Minibinder edits against molybdopterin converting factor subunit 1

The target was molybdopterin converting factor subunit 1 from Archaea.

Target sequence: MRVQVKLFASYREVVGVRQLAWTLRDGETLGALVDAVVDAYPRLRGHRDTMFLAVNRAYAQPDVVLRDGDEVALLPPVSGGFE

Starting binder: GDLYMELMVLRNKDGSFDVIVFLEKDGKEQTVQFKGKTVDEVLKVLEKYLDKNFDEEDKKVVQEAFEEFKEMLEELEQ

Predicted structure:
């Protein structure tokens, strides 16, 4: 299956692109995808523990099973909102 | 300095929305989040935030990001 991985802010700078097309075996999880992306782009490894994950514009846990055509977002940690 | 701005909307399980503003200026990165219960509330709160926190120097970047965000919301409503 094939998914799109969106990258924001410093993640985008580290990887050098806004979006990656990623090929996985059918039935792979979001966590497996993140592991594969971090292995391919080791400069993301320091961010692994703090990044937030979204699938199709909804927050998602690493155990979510991905489907062909899913949009995955790797999101930096959020600072507080404005007051 | 050149402003980088990207906006993202995420739907929560309770049907509310998180809006995330990714900012970068002069190599400094900032991420700001706020919530809205409805599409209209999200647009209103975001527009107020953008009007309050950015001036004419950044207006073009802010306006372009806001237009992309509105397209993103329209896609979610389909």
């Amino acid at each position: 299956m094939r998914v799109q991985v969106k990258l924001f802010a410093s993640y985008r700078e580290v990887v050098g692109v806004r979006q990656l097309a990623w090929t996985l075996r059918d039935g792979e999880t979001l966590g497996a995808l993140v592991d594969a992306v971090v292995d391919a782009y080791p400069r993301l490894r320091g961010h692994r523990d703090t990044m937030f994950l979204a699938v199709n514009r909804a927050y998602a846990q690493p155990d979510v099973v991905l489907r062909d055509g899913d949009e995955v977002a790797l999101l930096p940690p959020v600072s507080g909102g404005f007051e | 300095g050149d402003l980088y701005m990207e906006l993202m909307v995420l739907r929560n399980k309770d049907g509310s929305f998180d809006v995330i503003v990714f900012l970068e200026k002069d190599g400094k990165e900032q991420t700001v989040q706020f919530k809205g219960k409805t599409v209209d509330e999200v647009l209103k709160v975001l527009e107020k935030y953008l009007d309050k926190n950015f001036d004419e120097e950044d207006k073009k970047v802010v306006q372009e990001a806001f237009e992309e965000f509105k397209e993103m919301l329209e896609e979610l409503e389909q």

All structures and binding effects described here were computed, not measured.

The first candidate combined E6Q and K48R, and predicted binding stayed put. On the binder's first strand, Q6 gave up the salt bridge E6 had made with target R18, but hydrogen-bonded to target R12 and the L7 backbone, perhaps an even trade. Helix position 48 made no lasting contact either way. The starting design remained the parent.

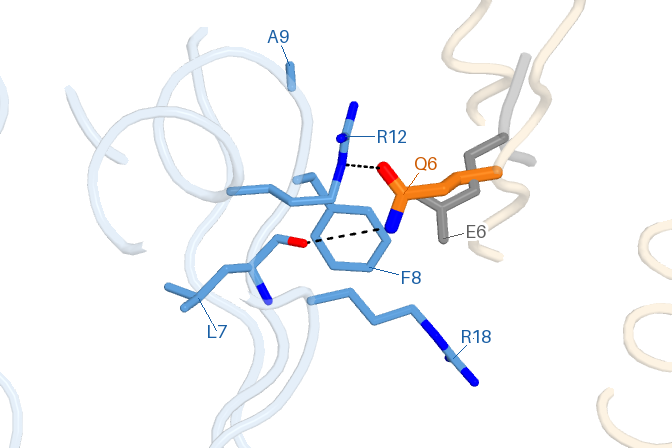
E6Q near target L7, F8, R12 and R18, with the old side chain gray, the new one orange and target residues blue. Each close-up shows one of several predicted models, with close polar atoms joined by dashes; some don't hold up in repeat predictions, and the text doesn't count them.

The T31N/Q33H variant was predicted to engage the target about as strongly as the parent did. Both third-strand positions still lay against target V78, although position 31 lost its backbone hydrogen bond to target S79. Neither edit was kept.

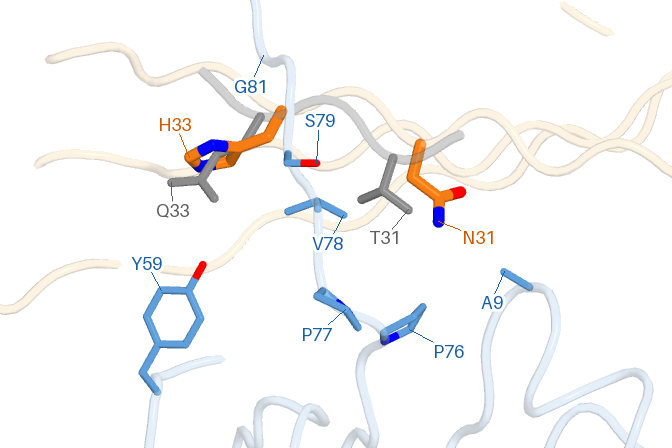
T31N and Q33H near target P76, P77, V78 and S79.

The M8Q/L10G variant showed greatly reduced predicted binding and was discarded. In the parent, first-strand M8 had rested against target F8 and R57, and L10 against target R57 and Y59. The variant could not be placed reliably, but the likely cost was nonpolar surface: glutamine is polar, and glycine has no side chain and tends to destabilize strands.

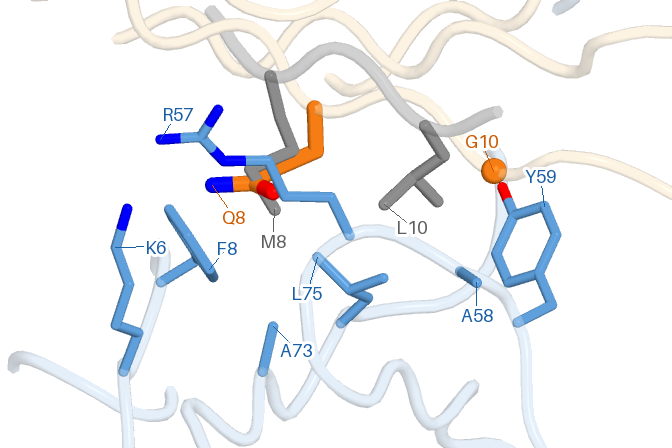
M8Q and L10G near target F8, R57 and Y59.

E29W was a keeper, with better predicted binding, and gave a new parent. On the third strand, E29 had touched target A9 and S10 and hydrogen-bonded to the S10 backbone. Tryptophan lost that bond but extended the packing to target E13 and hydrogen-bonded to it. A broad ring with a hydrogen-bond donor probably suited this acidic neighbor better than another negative charge. Binder E6 also gained a salt bridge with target R12 and a hydrogen bond to the A9 backbone.

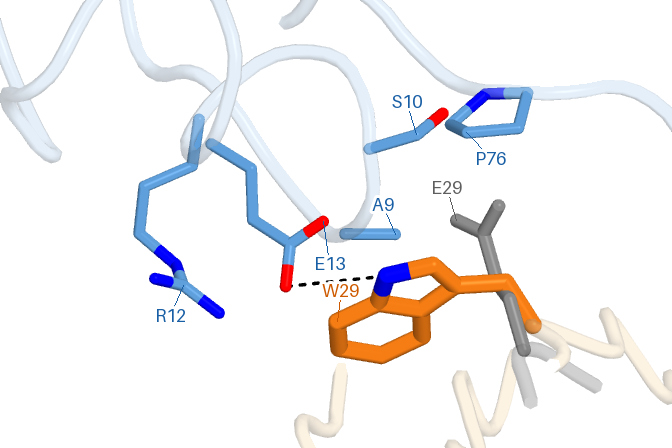
E29W near target A9, S10 and E13.

E6K with F22Y was a heavy loser for predicted binding and was dropped. No dependable pose emerged. Lysine would have put a positive charge beside target R12, while tyrosine would have added a hydroxyl where second-strand F22 met the nonpolar target residues F8, A9, L75 and P76. Either could have been responsible.

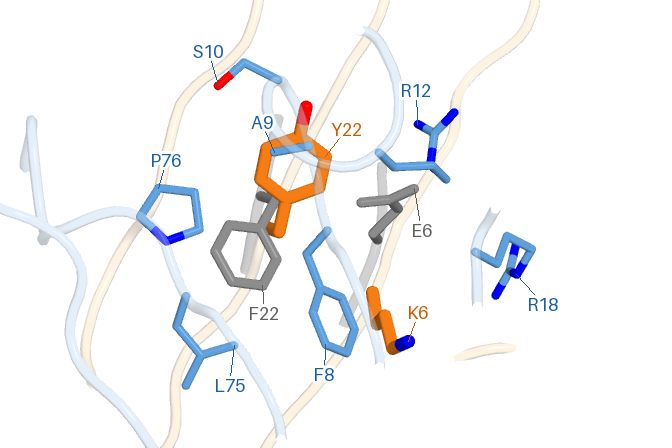
F22Y and E6K laid onto the parent's pose, near target F8, R12, L75 and P76.

With F22L, predicted binding went down, and the parent stood. Leucine still touched target F8 and P76 but no longer reached A9 or L75, and binder E6 lost its hydrogen bond to the target A9 backbone. The shorter, branched side chain seemed to fill this patch less well.

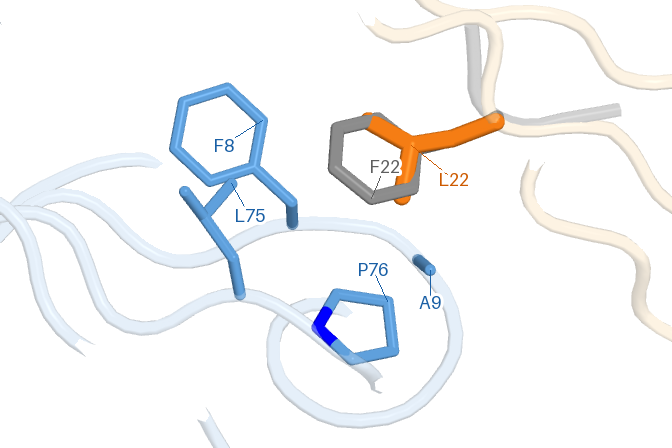
F22L near target F8, A9, L75 and P76.

The N12Y/F22H variant was predicted to engage the target less strongly than the parent did, and was set aside. Tyrosine turned a glancing first-strand contact with target Y59 into proper packing. Histidine kept target F8, A9 and P76 but lost L75. A polar ring on this greasy patch was a plausible cause, though the paired edit left that uncertain.

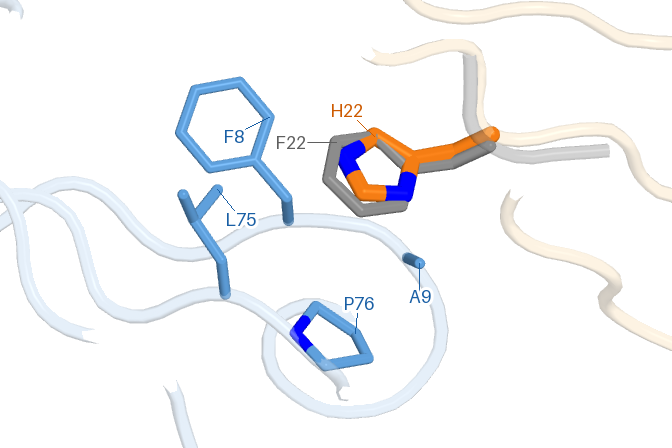
F22H near target F8, A9, L75 and P76.

The Q33L variant showed essentially unchanged predicted binding. Leucine lay against target V78 as glutamine had, and its backbone hydrogen-bonded with the backbone of target G80 and F82. These extra bonds to the target's tail brought no clear benefit, and the edit was not retained.

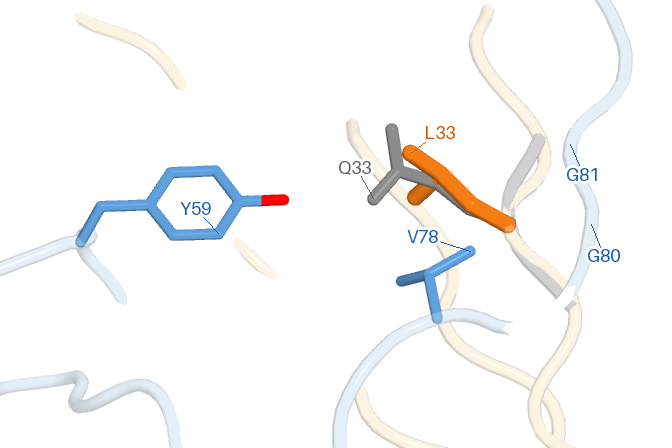
Q33L near target V78, G80 and G81.

V9T with V21L brought no real gain or loss in predicted binding. Position 9 went from grazing target R57 to making a backbone hydrogen bond with it, while binder L10 lost contact with target A54. Second-strand position 21 had no persistent target contact before or after. The parent was unchanged.

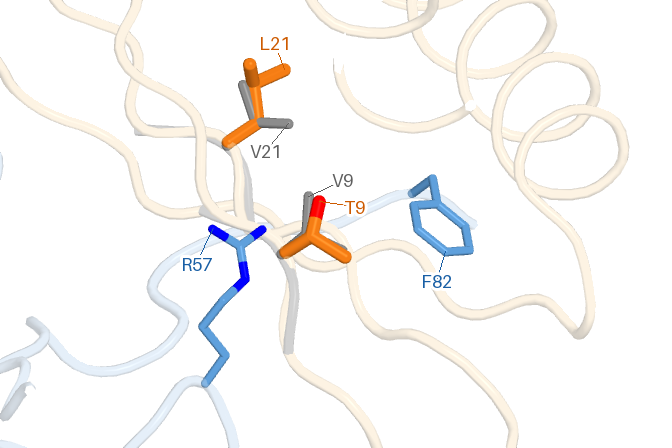
V9T and V21L, with target R57 and F82.

The T31N/V32A pair was a loser for predicted binding and was not kept. In the parent, T31 had packed against target P77 and V78 and paired its backbone with S79 and G80. Asparagine made only a hydrogen bond to the target P77 backbone. Alanine lost the contact V32 had with target F82, and packing by binder L10 and D18 also diminished. Since T31N had been tolerated in an earlier pairing, V32A or the changed parent may have made the difference.

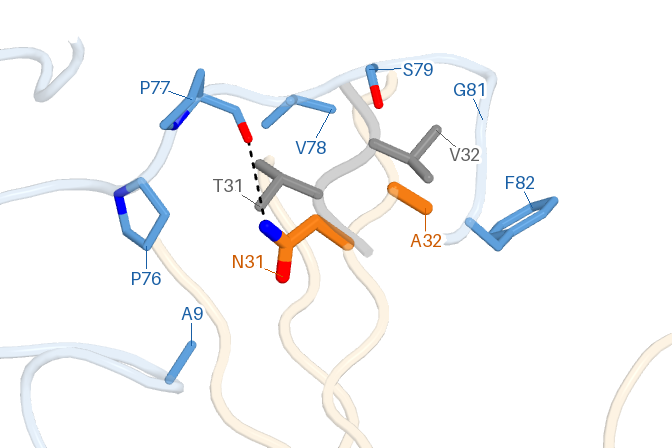
T31N and V32A near target P77, V78, S79 and F82.

With L10V and L23Y, predicted binding went up, and this candidate became the parent. L10 had touched target A54, R57 and Y59, whereas valine sat against A58 and Y59. Second-strand position 23 made no regular target contact in either form, and binder F22 lost target L75. The contacts did not explain the gain. Valine and tyrosine both favor strands, so a steadier binder sheet was one possibility.

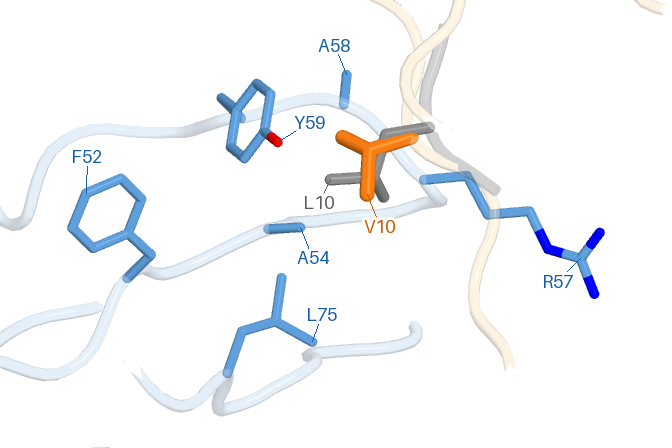
L10V near target A54, R57, A58 and Y59.

The M8Y/M72E variant was predicted to engage the target more strongly than the parent did, and replaced it. Tyrosine kept methionine's contacts with target F8 and R57, added A73 and L75, and hydrogen-bonded to E71. Its ring and hydroxyl appeared to suit a nonpolar strand surface with an acidic edge. On the binder's second helix, M72 had no stable target contact in this parent, while E72 formed a salt bridge with target R57. Either edit, or both, could have supplied the gain.

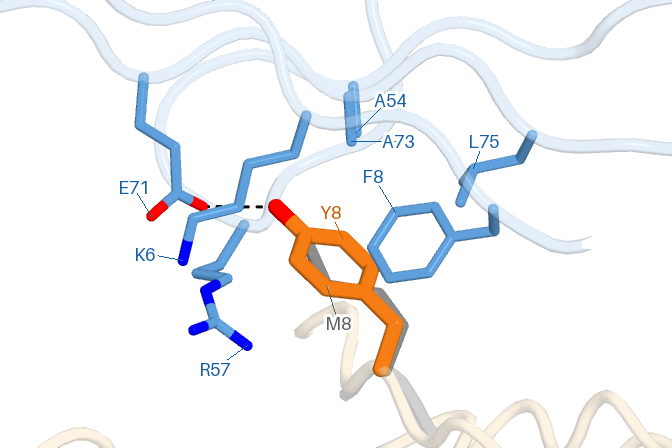
M8Y near target F8, R57, E71, A73 and L75.

The L7Y/D18Y variant showed about the same predicted binding and was not adopted. First-strand position 7 only brushed target F8 with either side chain. On the second strand, tyrosine kept the packing against target Y59 but lost the aspartate's hydrogen bond to it. Binder Q33 picked up a hydrogen bond to that same residue, which may have compensated.

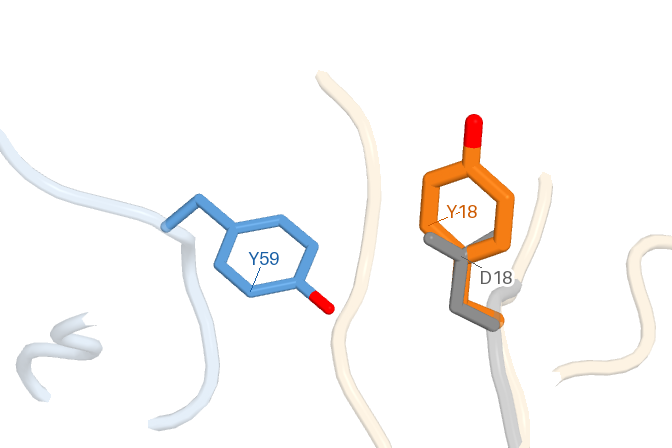
D18Y beside target Y59.

The I20F/F22M variant was a keeper, predicted to bind better, and became the parent. Second-strand I20 had only skimmed target Y59 and L75, while phenylalanine packed against both and reached F52. Methionine at 22 retained target F8, L75 and P76 but lost A9. The new ring probably filled an underused hydrophobic patch, with flexible methionine fitting alongside, though neither edit was tested alone. Binder T31 added target P76 and Q33 bonded to target Y59, while binder Q33 and K35 lost backbone bonds to target F82.

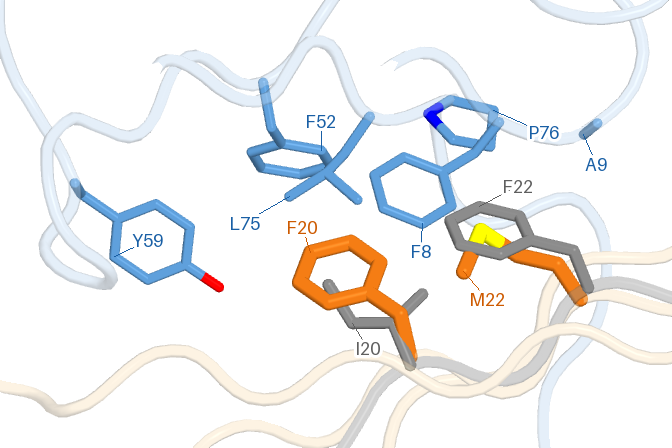
F22M and I20F near target F8, F52, Y59, L75 and P76.

E6Q with Q30T was a winner for predicted binding, and both edits were carried forward. Q6 kept the packing against target F8 and R12 and the hydrogen bond to the A9 backbone, but gave up the salt bridge with R12. On the third strand, T30 lost glutamine's hydrogen bond to target S79. These losses did not account for an improvement. E6Q had made little difference when paired with K48R, so strand-favoring threonine or the altered surroundings may have mattered.

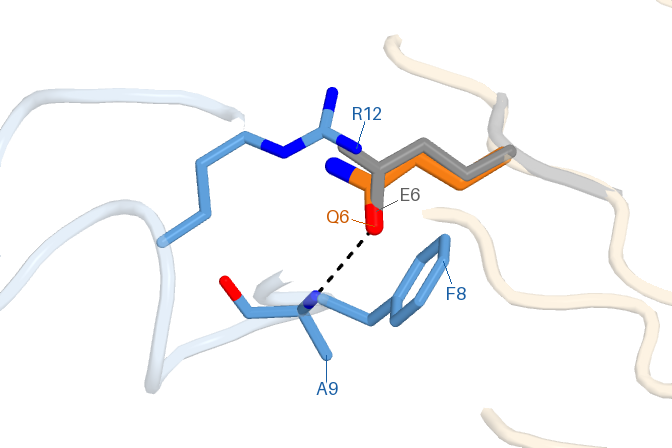
E6Q near target F8, A9 and R12.

With V32N, predicted binding stayed about level, and valine was retained. Valine had touched target G80 and G81, and asparagine touched G80 and F82. The glycine-rich tail seemed able to accommodate either.

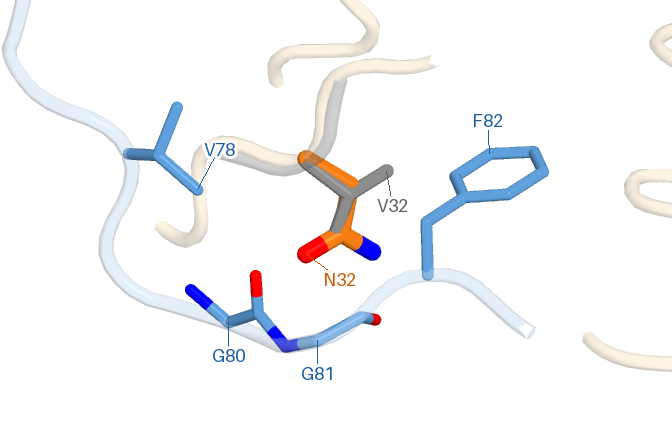
V32N near target G80, G81 and F82.

The Q33L/F34L variant was predicted to engage the target about as strongly as the parent did, and was not taken up. L33 stayed against target V78 but could not make glutamine's hydrogen bond to target Y59. L34 lost the contact with target F82, as did Y49 on the binder's first helix. This suggested that holding F82 contributed little in this parent.

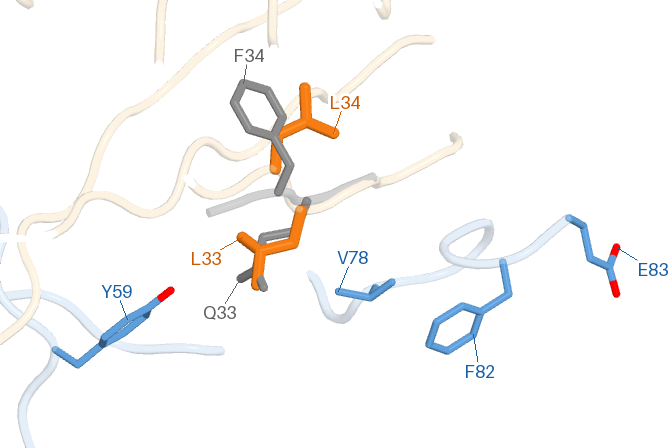
Q33L and F34L near target Y59, V78 and F82.

The best design carried E6Q, M8Y, L10V, I20F, F22M, L23Y, E29W, Q30T and M72E, and its predicted binding was far better than the starting binder's, with a confidently modelled interface.

Final binder: GDLYMQLYVVRNKDGSFDVFVMYEKDGKWTTVQFKGKTVDEVLKVLEKYLDKNFDEEDKKVVQEAFEEFKEELEELEQ

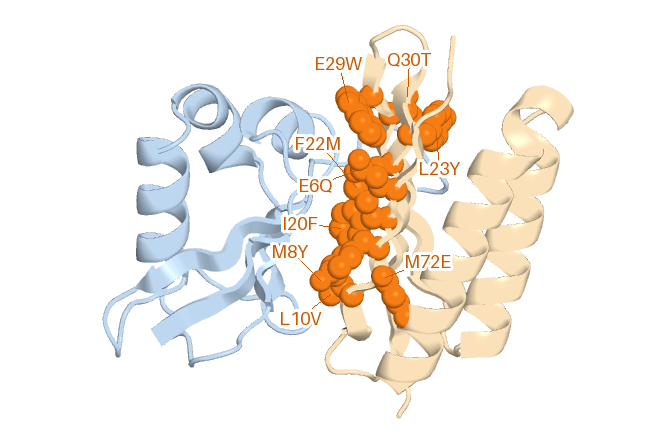
The final complex, with the target pale blue, the binder pale orange and side chains that differ from the start as orange spheres.

Overall, the predictions favored a binder sheet that covered the target's hydrophobic surface at F8, F52, Y59, L75 and P76. The preferred binder residues were tyrosine at 8, whose hydroxyl reached target E71, a small branched hydrophobe at 10, and an aromatic at 20 beside a long nonpolar side chain at 22. Tryptophan at 29, against target A9, S10 and E13, was the only gain traced to a single edit.

Around that core, the favored design paired the backbone of binder R11 with target R57 and offered that arginine an acidic partner at 72. It kept T31 along target P76 to G80, and position 6 could be glutamate or glutamine beside target R12. Binder positions 32 to 34, facing the target's tail, tolerated several substitutions, and contacts gained or lost with target F82 were a poor guide to outcome.

The predictions disfavored leucine in place of F22. They also argued against glutamine at 8 with glycine at 10, lysine at 6, polar rings at 22, and asparagine at 31 with alanine at 32, although each of those warnings came from paired edits.